# Substitutions in a nanobody against Nitrincola FliT

Target, the flagellar protein FliT from Nitrincola: MKNLMQLTHELGQLTSAAVKCCEDEDWQSLELYQEQRAVVLQALKEQLEQAPLVERDTAEAFREVIEATRLADQRIEAEVRAKRQQLMEEHSELQKTDKARRAYTRFD

Starting nanobody: QVQLQESGGGLVQAGGSLRLSCAASERSENLIFTGWFRQGPGKEREFAAAIMWRGSATYYADSVKGRFTISRDNDKNTVYLQMNSLKPDDTAVYYCAALGASITGSSGVPILYMYWGQGTQVTVSS

The two are predicted to dock like this:
Amino acid sequence: MKNLMQLTHELGQLTSAAVKCCEDEDWQSLELYQEQRAVVLQALKEQLEQAPLVERDTAEAFREVIEATRLADQRIEAEVRAKRQQLMEEHSELQKTDKARRAYTRFD
Amino acid sequence: QVQLQESGGGLVQAGGSLRLSCAASERSENLIFTGWFRQGPGKEREFAAAIMWRGSATYYADSVKGRFTISRDNDKNTVYLQMNSLKPDDTAVYYCAALGASITGSSGVPILYMYWGQGTQVTVSS
Repeated sequence: MKNLMQLTHELGQLTSAAVKCCEDEDWQSLELYQEQRAVVLQALKEQLEQAPLVERDTAEAFREVIEATRLADQRIEAEVRAKRQQLMEEHSELQKTDKARRAYTRFD
Repeated sequence: QVQLQESGGGLVQAGGSLRLSCAASERSENLIFTGWFRQGPGKEREFAAAIMWRGSATYYADSVKGRFTISRDNDKNTVYLQMNSLKPDDTAVYYCAALGASITGSSGVPILYMYWGQGTQVTVSS
């Protein structure tokens, strides 16, 4: 069974990789990393619920990890949404251009 | 951006000791923890030990508990791994690793970052 630090290291590695995928526009790999991140994050939360966190600074550090992960997810989702919107706009412009060209060439 | 520099690796007889050092290029204020991973021949990289920069918590893999001790020197931004009772199975490249979280900046984007050193070889002979 992986301990809290091993889970936290995995979460950090996967989060860095996911951000890199956004930068590289590698959306297939991003989806795989997001699936893995969700599994690791759930495991981390479950261990934190079962383990007593006696020291305040330690509890705060793991809370920071959870919060940073959540905020990274929001950024990643925003970037994916923006890219999807960009592709929809590009497709719509191509359709308008194609329709105009077809209409123009159909005059008798 | 944090740069990590390992030192202290080498060749040692089984039962011996080594002390690894990992110096960070920046203050630890953005770091959550710093620690060590290791990768033995033909094996996956595995967690060995870590220390939190806030508080006093330390963490160890089961395979090294009782033999390895992690500590830090905040003034030098350095983390140490004291490795005692070394075994041939401890032979590996030891990587310093740090997890940081940045919430600063005008963009307000918090990001978890994993920083890695270049690694230092530890070889434990029979």

The site was a largely helical surface of FliT, formed by residues from M1 to E23 and from D57 to R75. Both chains are numbered sequentially, without an antibody numbering scheme. All structures and outcomes were computed, and none was confirmed by experiment.

Every substitution was made in the nanobody, on the best design up to that point, called the parent sequence.

## 1. R54S and V109Q

R54S shortened and neutralized a CDR2 side chain, and V109Q made a CDR3 position polar. The starting nanobody could not be placed reliably on FliT, so neither residue had known partners. Relative to the parent sequence, the variant was a poorer predicted binder. Its placement was also uncertain, leaving no contacts to explain the loss.

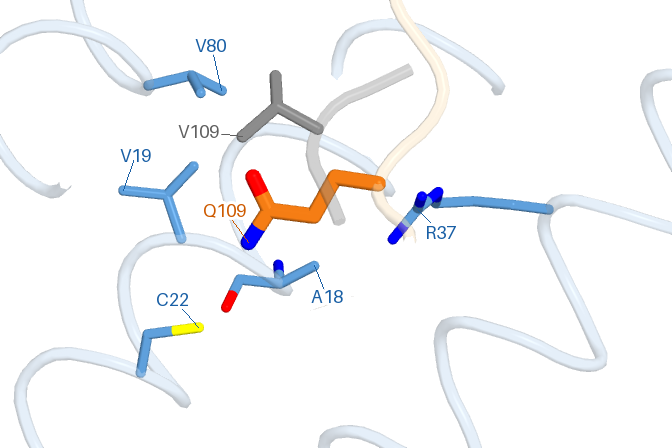
V109Q near target V19, C22 and R37, with the old binder overlaid on the new pose (old side chain gray, new orange, target residues blue). Throughout, dashed lines are the polar contacts of just the one model drawn; the text follows the consensus of the predictions, so the two can differ.

## 2. G55A and L112Y

G55A added a methyl group in CDR2, and L112Y put an aromatic ring in CDR3, again at positions without known partners. After these substitutions, the binder showed a loss in predicted affinity. The complex remained unresolved, and neither was kept.

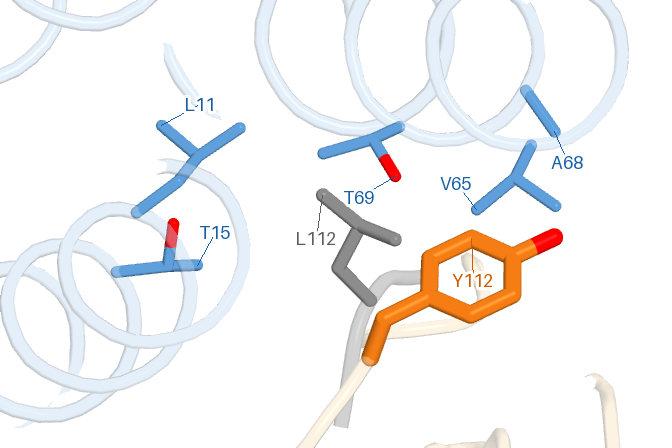
L112Y with target L11, T15, V65, A68 and T69.

## 3. I32A and I111Y

I32A trimmed an isoleucine in CDR1, while I111Y enlarged one in CDR3. Their original contacts were likewise unknown. Per the model, binding moved downward. No dependable pose emerged to suggest why, and the starting sequence stayed the parent.

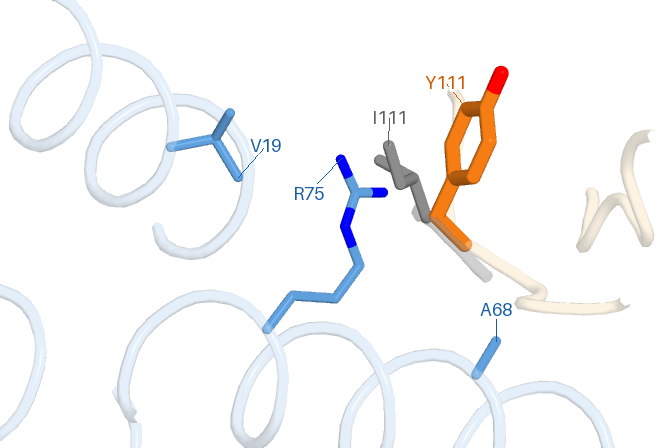
I111Y with target V19, A68 and R75.

## 4. M114Q

This substitution replaced a CDR3 methionine, also without assigned contacts, with a polar residue of similar length. With M114Q, predicted affinity rose sharply. The nanobody now had a well-defined pose, with Q114 against target H9 and Q13. An amide probably suited these polar neighbors better than methionine's hydrophobic side chain. The variant became the parent sequence.

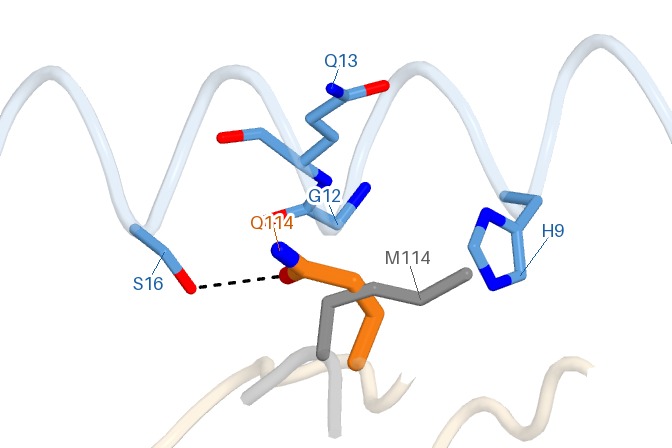
M114Q with target H9, G12, Q13 and S16.

## 5. T104Y, G105R and P110L

All three CDR3 residues gained bulk, and none had been in consistent contact with FliT. The computed call was that binding was far down. The variant had no reliable placement and was dropped. Replacing a flexible glycine and a rigid proline may have reshaped the loop, although the three effects could not be separated.

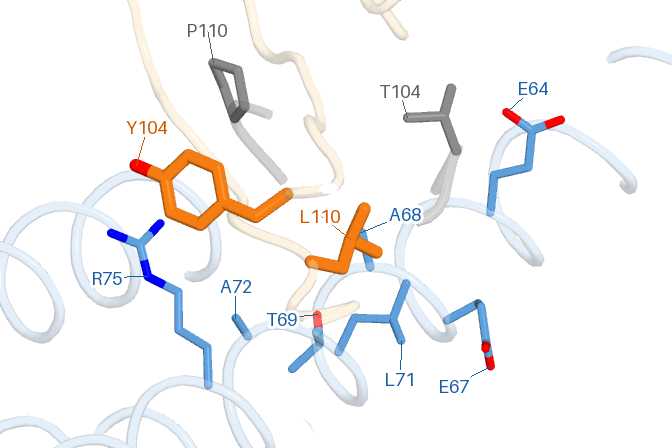
P110L and T104Y, overlaid on the earlier design's pose, near target E64, A68, L71, A72 and R75.

## 6. M52L and Y115A

M52 in CDR2 had rested against target T58 and F62, whereas Y115 in CDR3 had no regular partner. Relative to the parent sequence, the two substitutions made a better predicted binder. L52 lay against target D57 instead, and A115 still made no lasting contact. These contacts did not explain the gain, but both substitutions were carried forward.

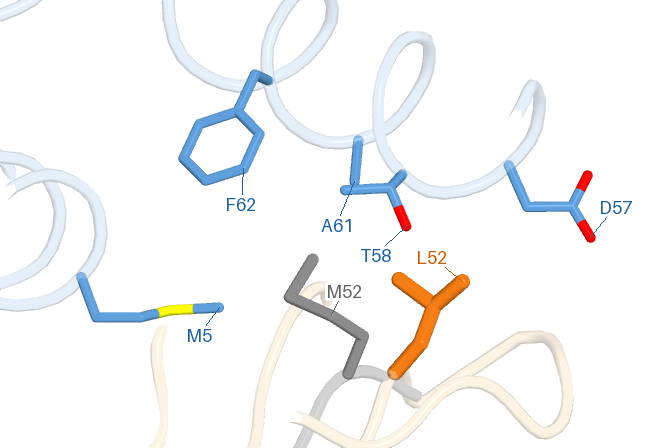
M52L with target M5, D57, T58, A61 and F62.

## 7. A50P and L112F

A50 in CDR2 had touched target M5, and L112 had sat among target L11, G12, T15, V65 and A68. After A50P and L112F, the binder showed a large loss in expected affinity. Its pose became uncertain, and the pair was discarded. Proline may have distorted the backbone, or phenylalanine may have crowded a space lined mostly by small residues.

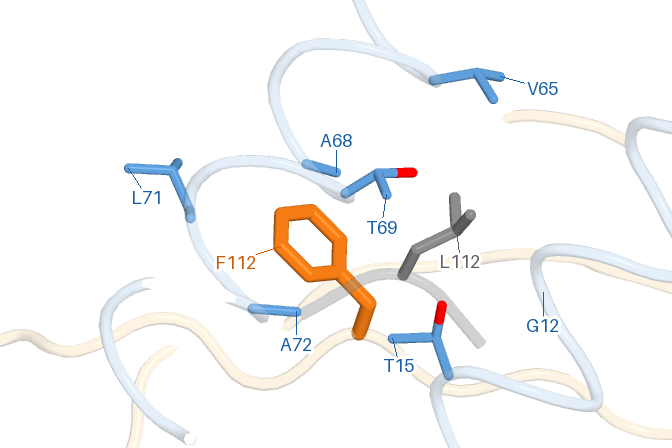
L112F, overlaid on the earlier design's pose, near target G12, T15, V65, A68 and T69.

## 8. I32D and V109A

I32 had covered target A61, E64 and V65, and V109 had leaned on target L71. Per the model, binding after these substitutions moved steeply downward. No trustworthy pose remained, and the parent sequence stood. Aspartate would have brought a negative charge to a mostly nonpolar patch beside target E64, while alanine would have offered L71 less surface.

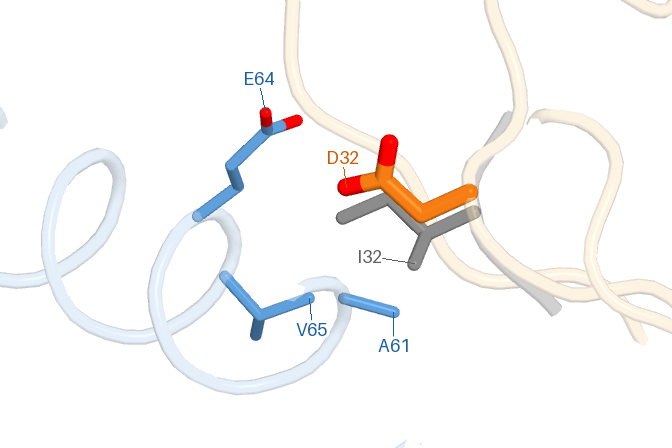
I32D with target A61, E64 and V65.

## 9. I32E, F33M and I111M

I32 had the same partners as before. Its neighbor F33 had contacted target M5, T8, A61 and F62, and I111 had reached target A72 and R75. With the three substitutions, predicted affinity fell a long way. This variant also lacked a settled pose and was set aside. A second acid at position 32 was consistent with repulsion from target E64, but losing the F33 ring or changing I111 could have mattered as much.

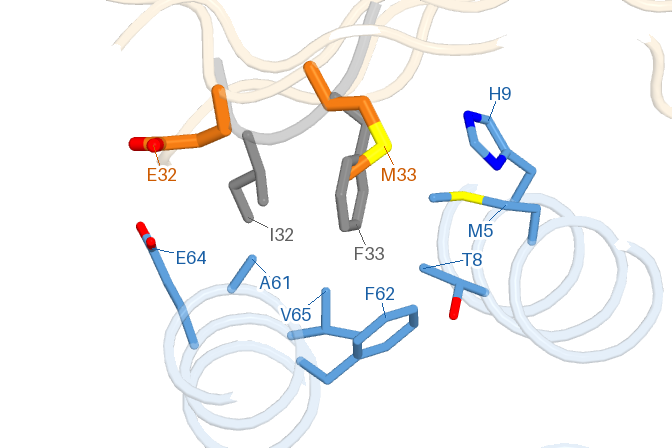
F33M and I32E, overlaid on the earlier design's pose, near target M5, T8, A61, F62, E64 and V65.

## 10. I111V, L112P and Q114T

Three CDR3 side chains became smaller. I111 had touched target A72 and R75, L112 the patch around target T15 and A68, and Q114 target H9, G12 and Q13. The model's call was that binding was up.

V111 now met target V19, and P112 fitted against target T15, A68 and T69. T114 stayed beside target H9 and Q13 and hydrogen-bonded to their backbone. The binder's F33 exchanged target T8 for H9, and its L99 gained target V65. The new hydrogen bonding and a stiffer, more compact loop plausibly helped, though no substitution could be credited alone. All three entered the parent sequence.

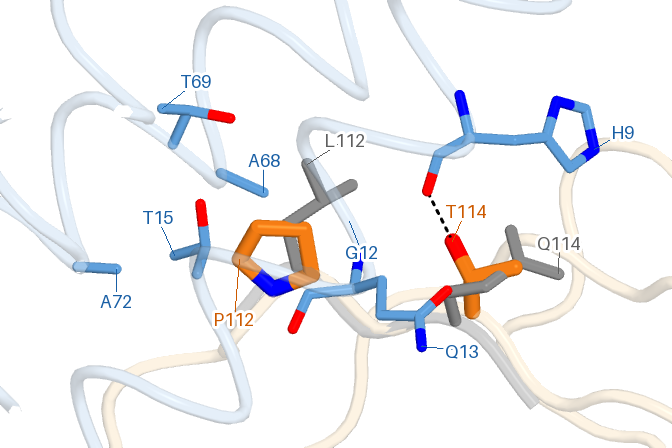
L112P and Q114T with target H9, G12, Q13, T15, A68 and T69.

## 11. P112T and Y113Q

P112 had been seated on target T15, A68 and T69, while Y113 only grazed target G12 and S16. Relative to the parent sequence, the pair made a weaker predicted binder. Q113 made firmer contact with target S16, but T112 merely brushed target G12, T15 and A68. The contacts recently gained by the binder's F33 and L99 also disappeared. Proline may have been holding the loop in place, and the pair was not kept.

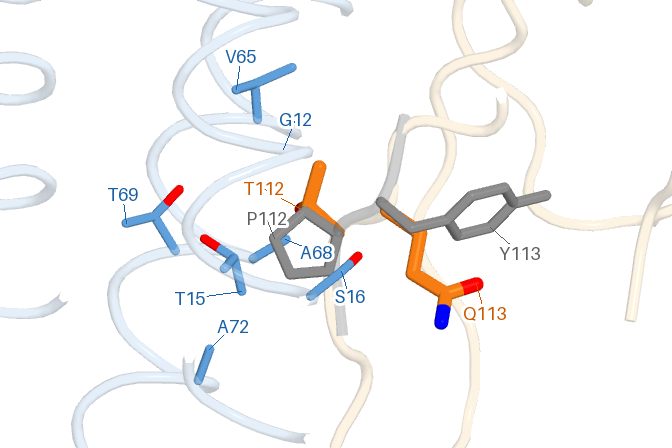
P112T and Y113Q with target G12, T15, S16, A68 and T69.

## 12. L52N, S107Q and T114Q

L52 had touched target D57, S107 had hydrogen-bonded to target R75, and T114 to the target backbone at H9 and Q13. After the substitutions, the binder showed a severe loss in modelled affinity. It could no longer be placed with confidence and was dropped. Glutamine at 114 had supported a defined pose earlier, so the other two changes, or the altered loop around it, probably contributed.

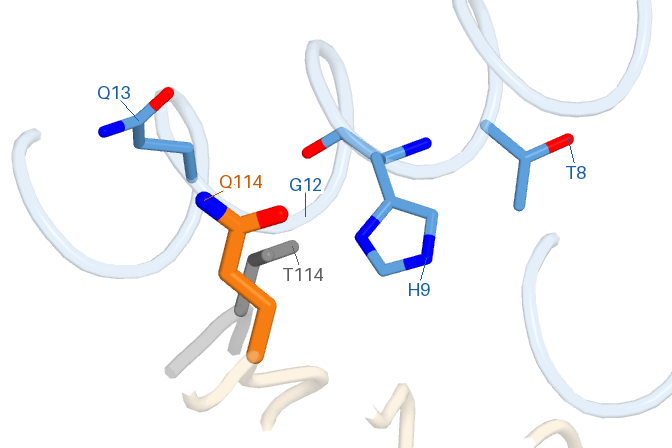
T114Q with target T8, H9, G12 and Q13.

## 13. Y59Q

Y59 in CDR2 had lain across target M1, M5 and T58, with a hydrogen bond to T58. Per the model, binding after Y59Q moved far downward. Q59 kept only a glancing contact with target T58. The binder also lost its E46 salt bridge and F47 contact with target K2, and its F33 contact with target H9. The ring probably anchored this end of the interface by covering two methionines, which an amide could not do. Tyrosine was retained.

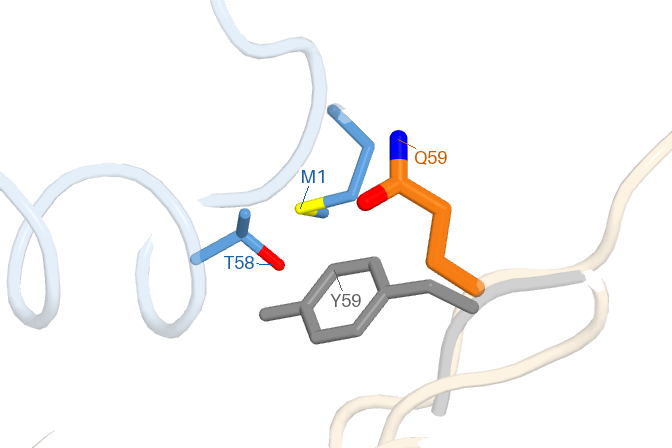
Y59Q with target M1 and T58, with the old binder overlaid on the new pose.

## 14. P110A and T114I

P110 had only skimmed target A68, L71 and A72, while T114 had made its hydrogen bonds to the target backbone. With these substitutions, predicted affinity fell. A110 skimmed the same residues. I114 still touched target H9 and Q13 but without hydrogen bonding, and the binder's F37 lost target Q6. The missing hydroxyl was a likely cause, although removing proline may also have loosened the loop. The parent sequence was unchanged.

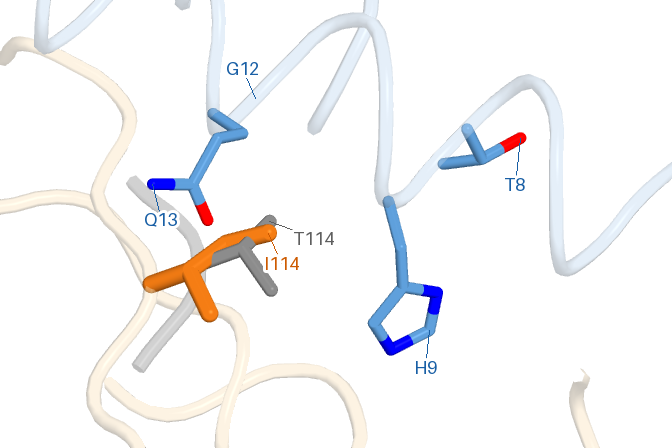
T114I with target T8, H9, G12 and Q13.

## 15. R54K

R54 had formed a salt bridge with target E64, and lysine preserved its charge. The computed call for R54K was that binding was essentially flat. K54 had no persistent partner, which suggested that the bridge contributed little. With no gain, arginine stayed.

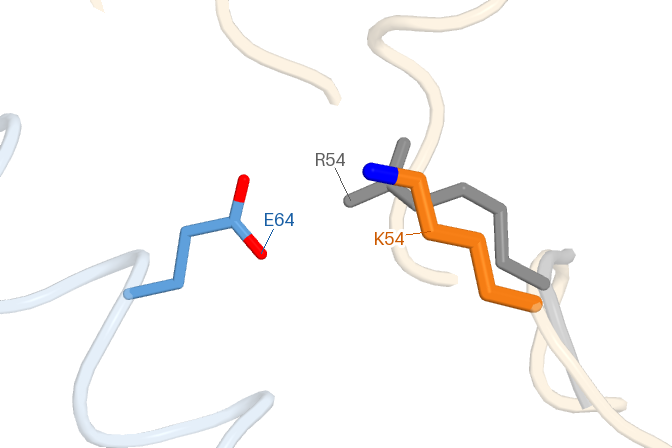
R54K with target E64.

## 16. T104Q, S107R and T114H

In the parent sequence, T104 and S107 had both hydrogen-bonded to target R75, and T114 to the target backbone. Relative to that sequence, the variant was a much poorer predicted binder and was not adopted.

Q104 lost regular contact, R107 formed a salt bridge with target E79, and H114 touched target H9, G12 and Q13 without hydrogen bonding. The binder's P110 gained target R75, but its I32, F33 and F47 lost target E64, H9 and Q6, respectively. One new salt bridge apparently could not offset the lost hydrogen bonds and packing.

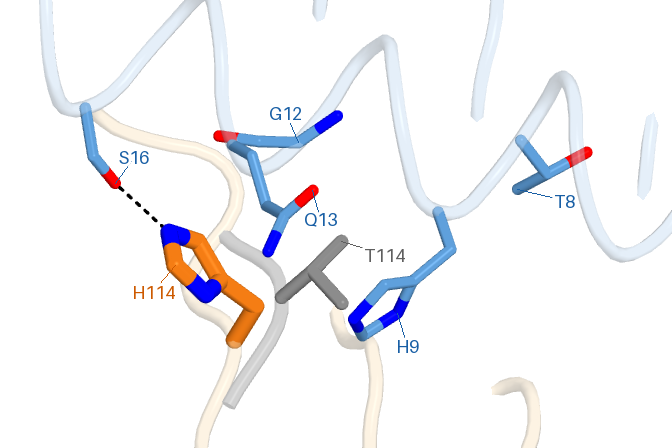
T114H with target T8, H9, G12, Q13 and S16.

## The resulting design

Variant 10 was the best overall, carrying M52L, I111V, L112P, M114T and Y115A relative to the start. It had a confidently modelled interface and far better predicted binding than the starting nanobody.

Final sequence: QVQLQESGGGLVQAGGSLRLSCAASERSENLIFTGWFRQGPGKEREFAAAILWRGSATYYADSVKGRFTISRDNDKNTVYLQMNSLKPDDTAVYYCAALGASITGSSGVPVPYTAWGQGTQVTVSS

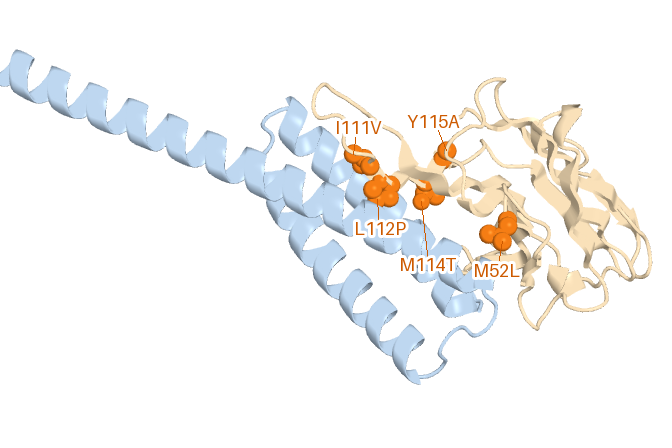
The whole final complex, with FliT pale blue, the nanobody pale orange and side chains that differ from the start as orange spheres.

## What the predictions favored

Single substitutions gave the clearest evidence, at binder positions 59 and 114. The predictions favored tyrosine at 59, covering target M1 and M5 and hydrogen-bonding to T58. At 114 they favored a neutral polar residue against target H9 and Q13: glutamine far surpassed methionine, and the best design used threonine to reach the target backbone.

Support elsewhere came from combined substitutions. It pointed to hydrophobic I32 and F33 over target M5, A61, F62 and V65, and compact V111 and P112 against target V19, T15, A68 and T69. Small hydroxyl residues at 104 and 107 suited target R75. The framework also took part, with binder E46 pairing with target K2, and binder F37 and F47 meeting target Q6.

The changes to avoid, on these predictions, were losing the tyrosine at 59 and, less certainly, acids at 32, aromatics at 112, hydrophobic residues or histidine at 114, and longer side chains at 104 and 107. The salt bridge from binder R54 to target E64 appeared dispensable.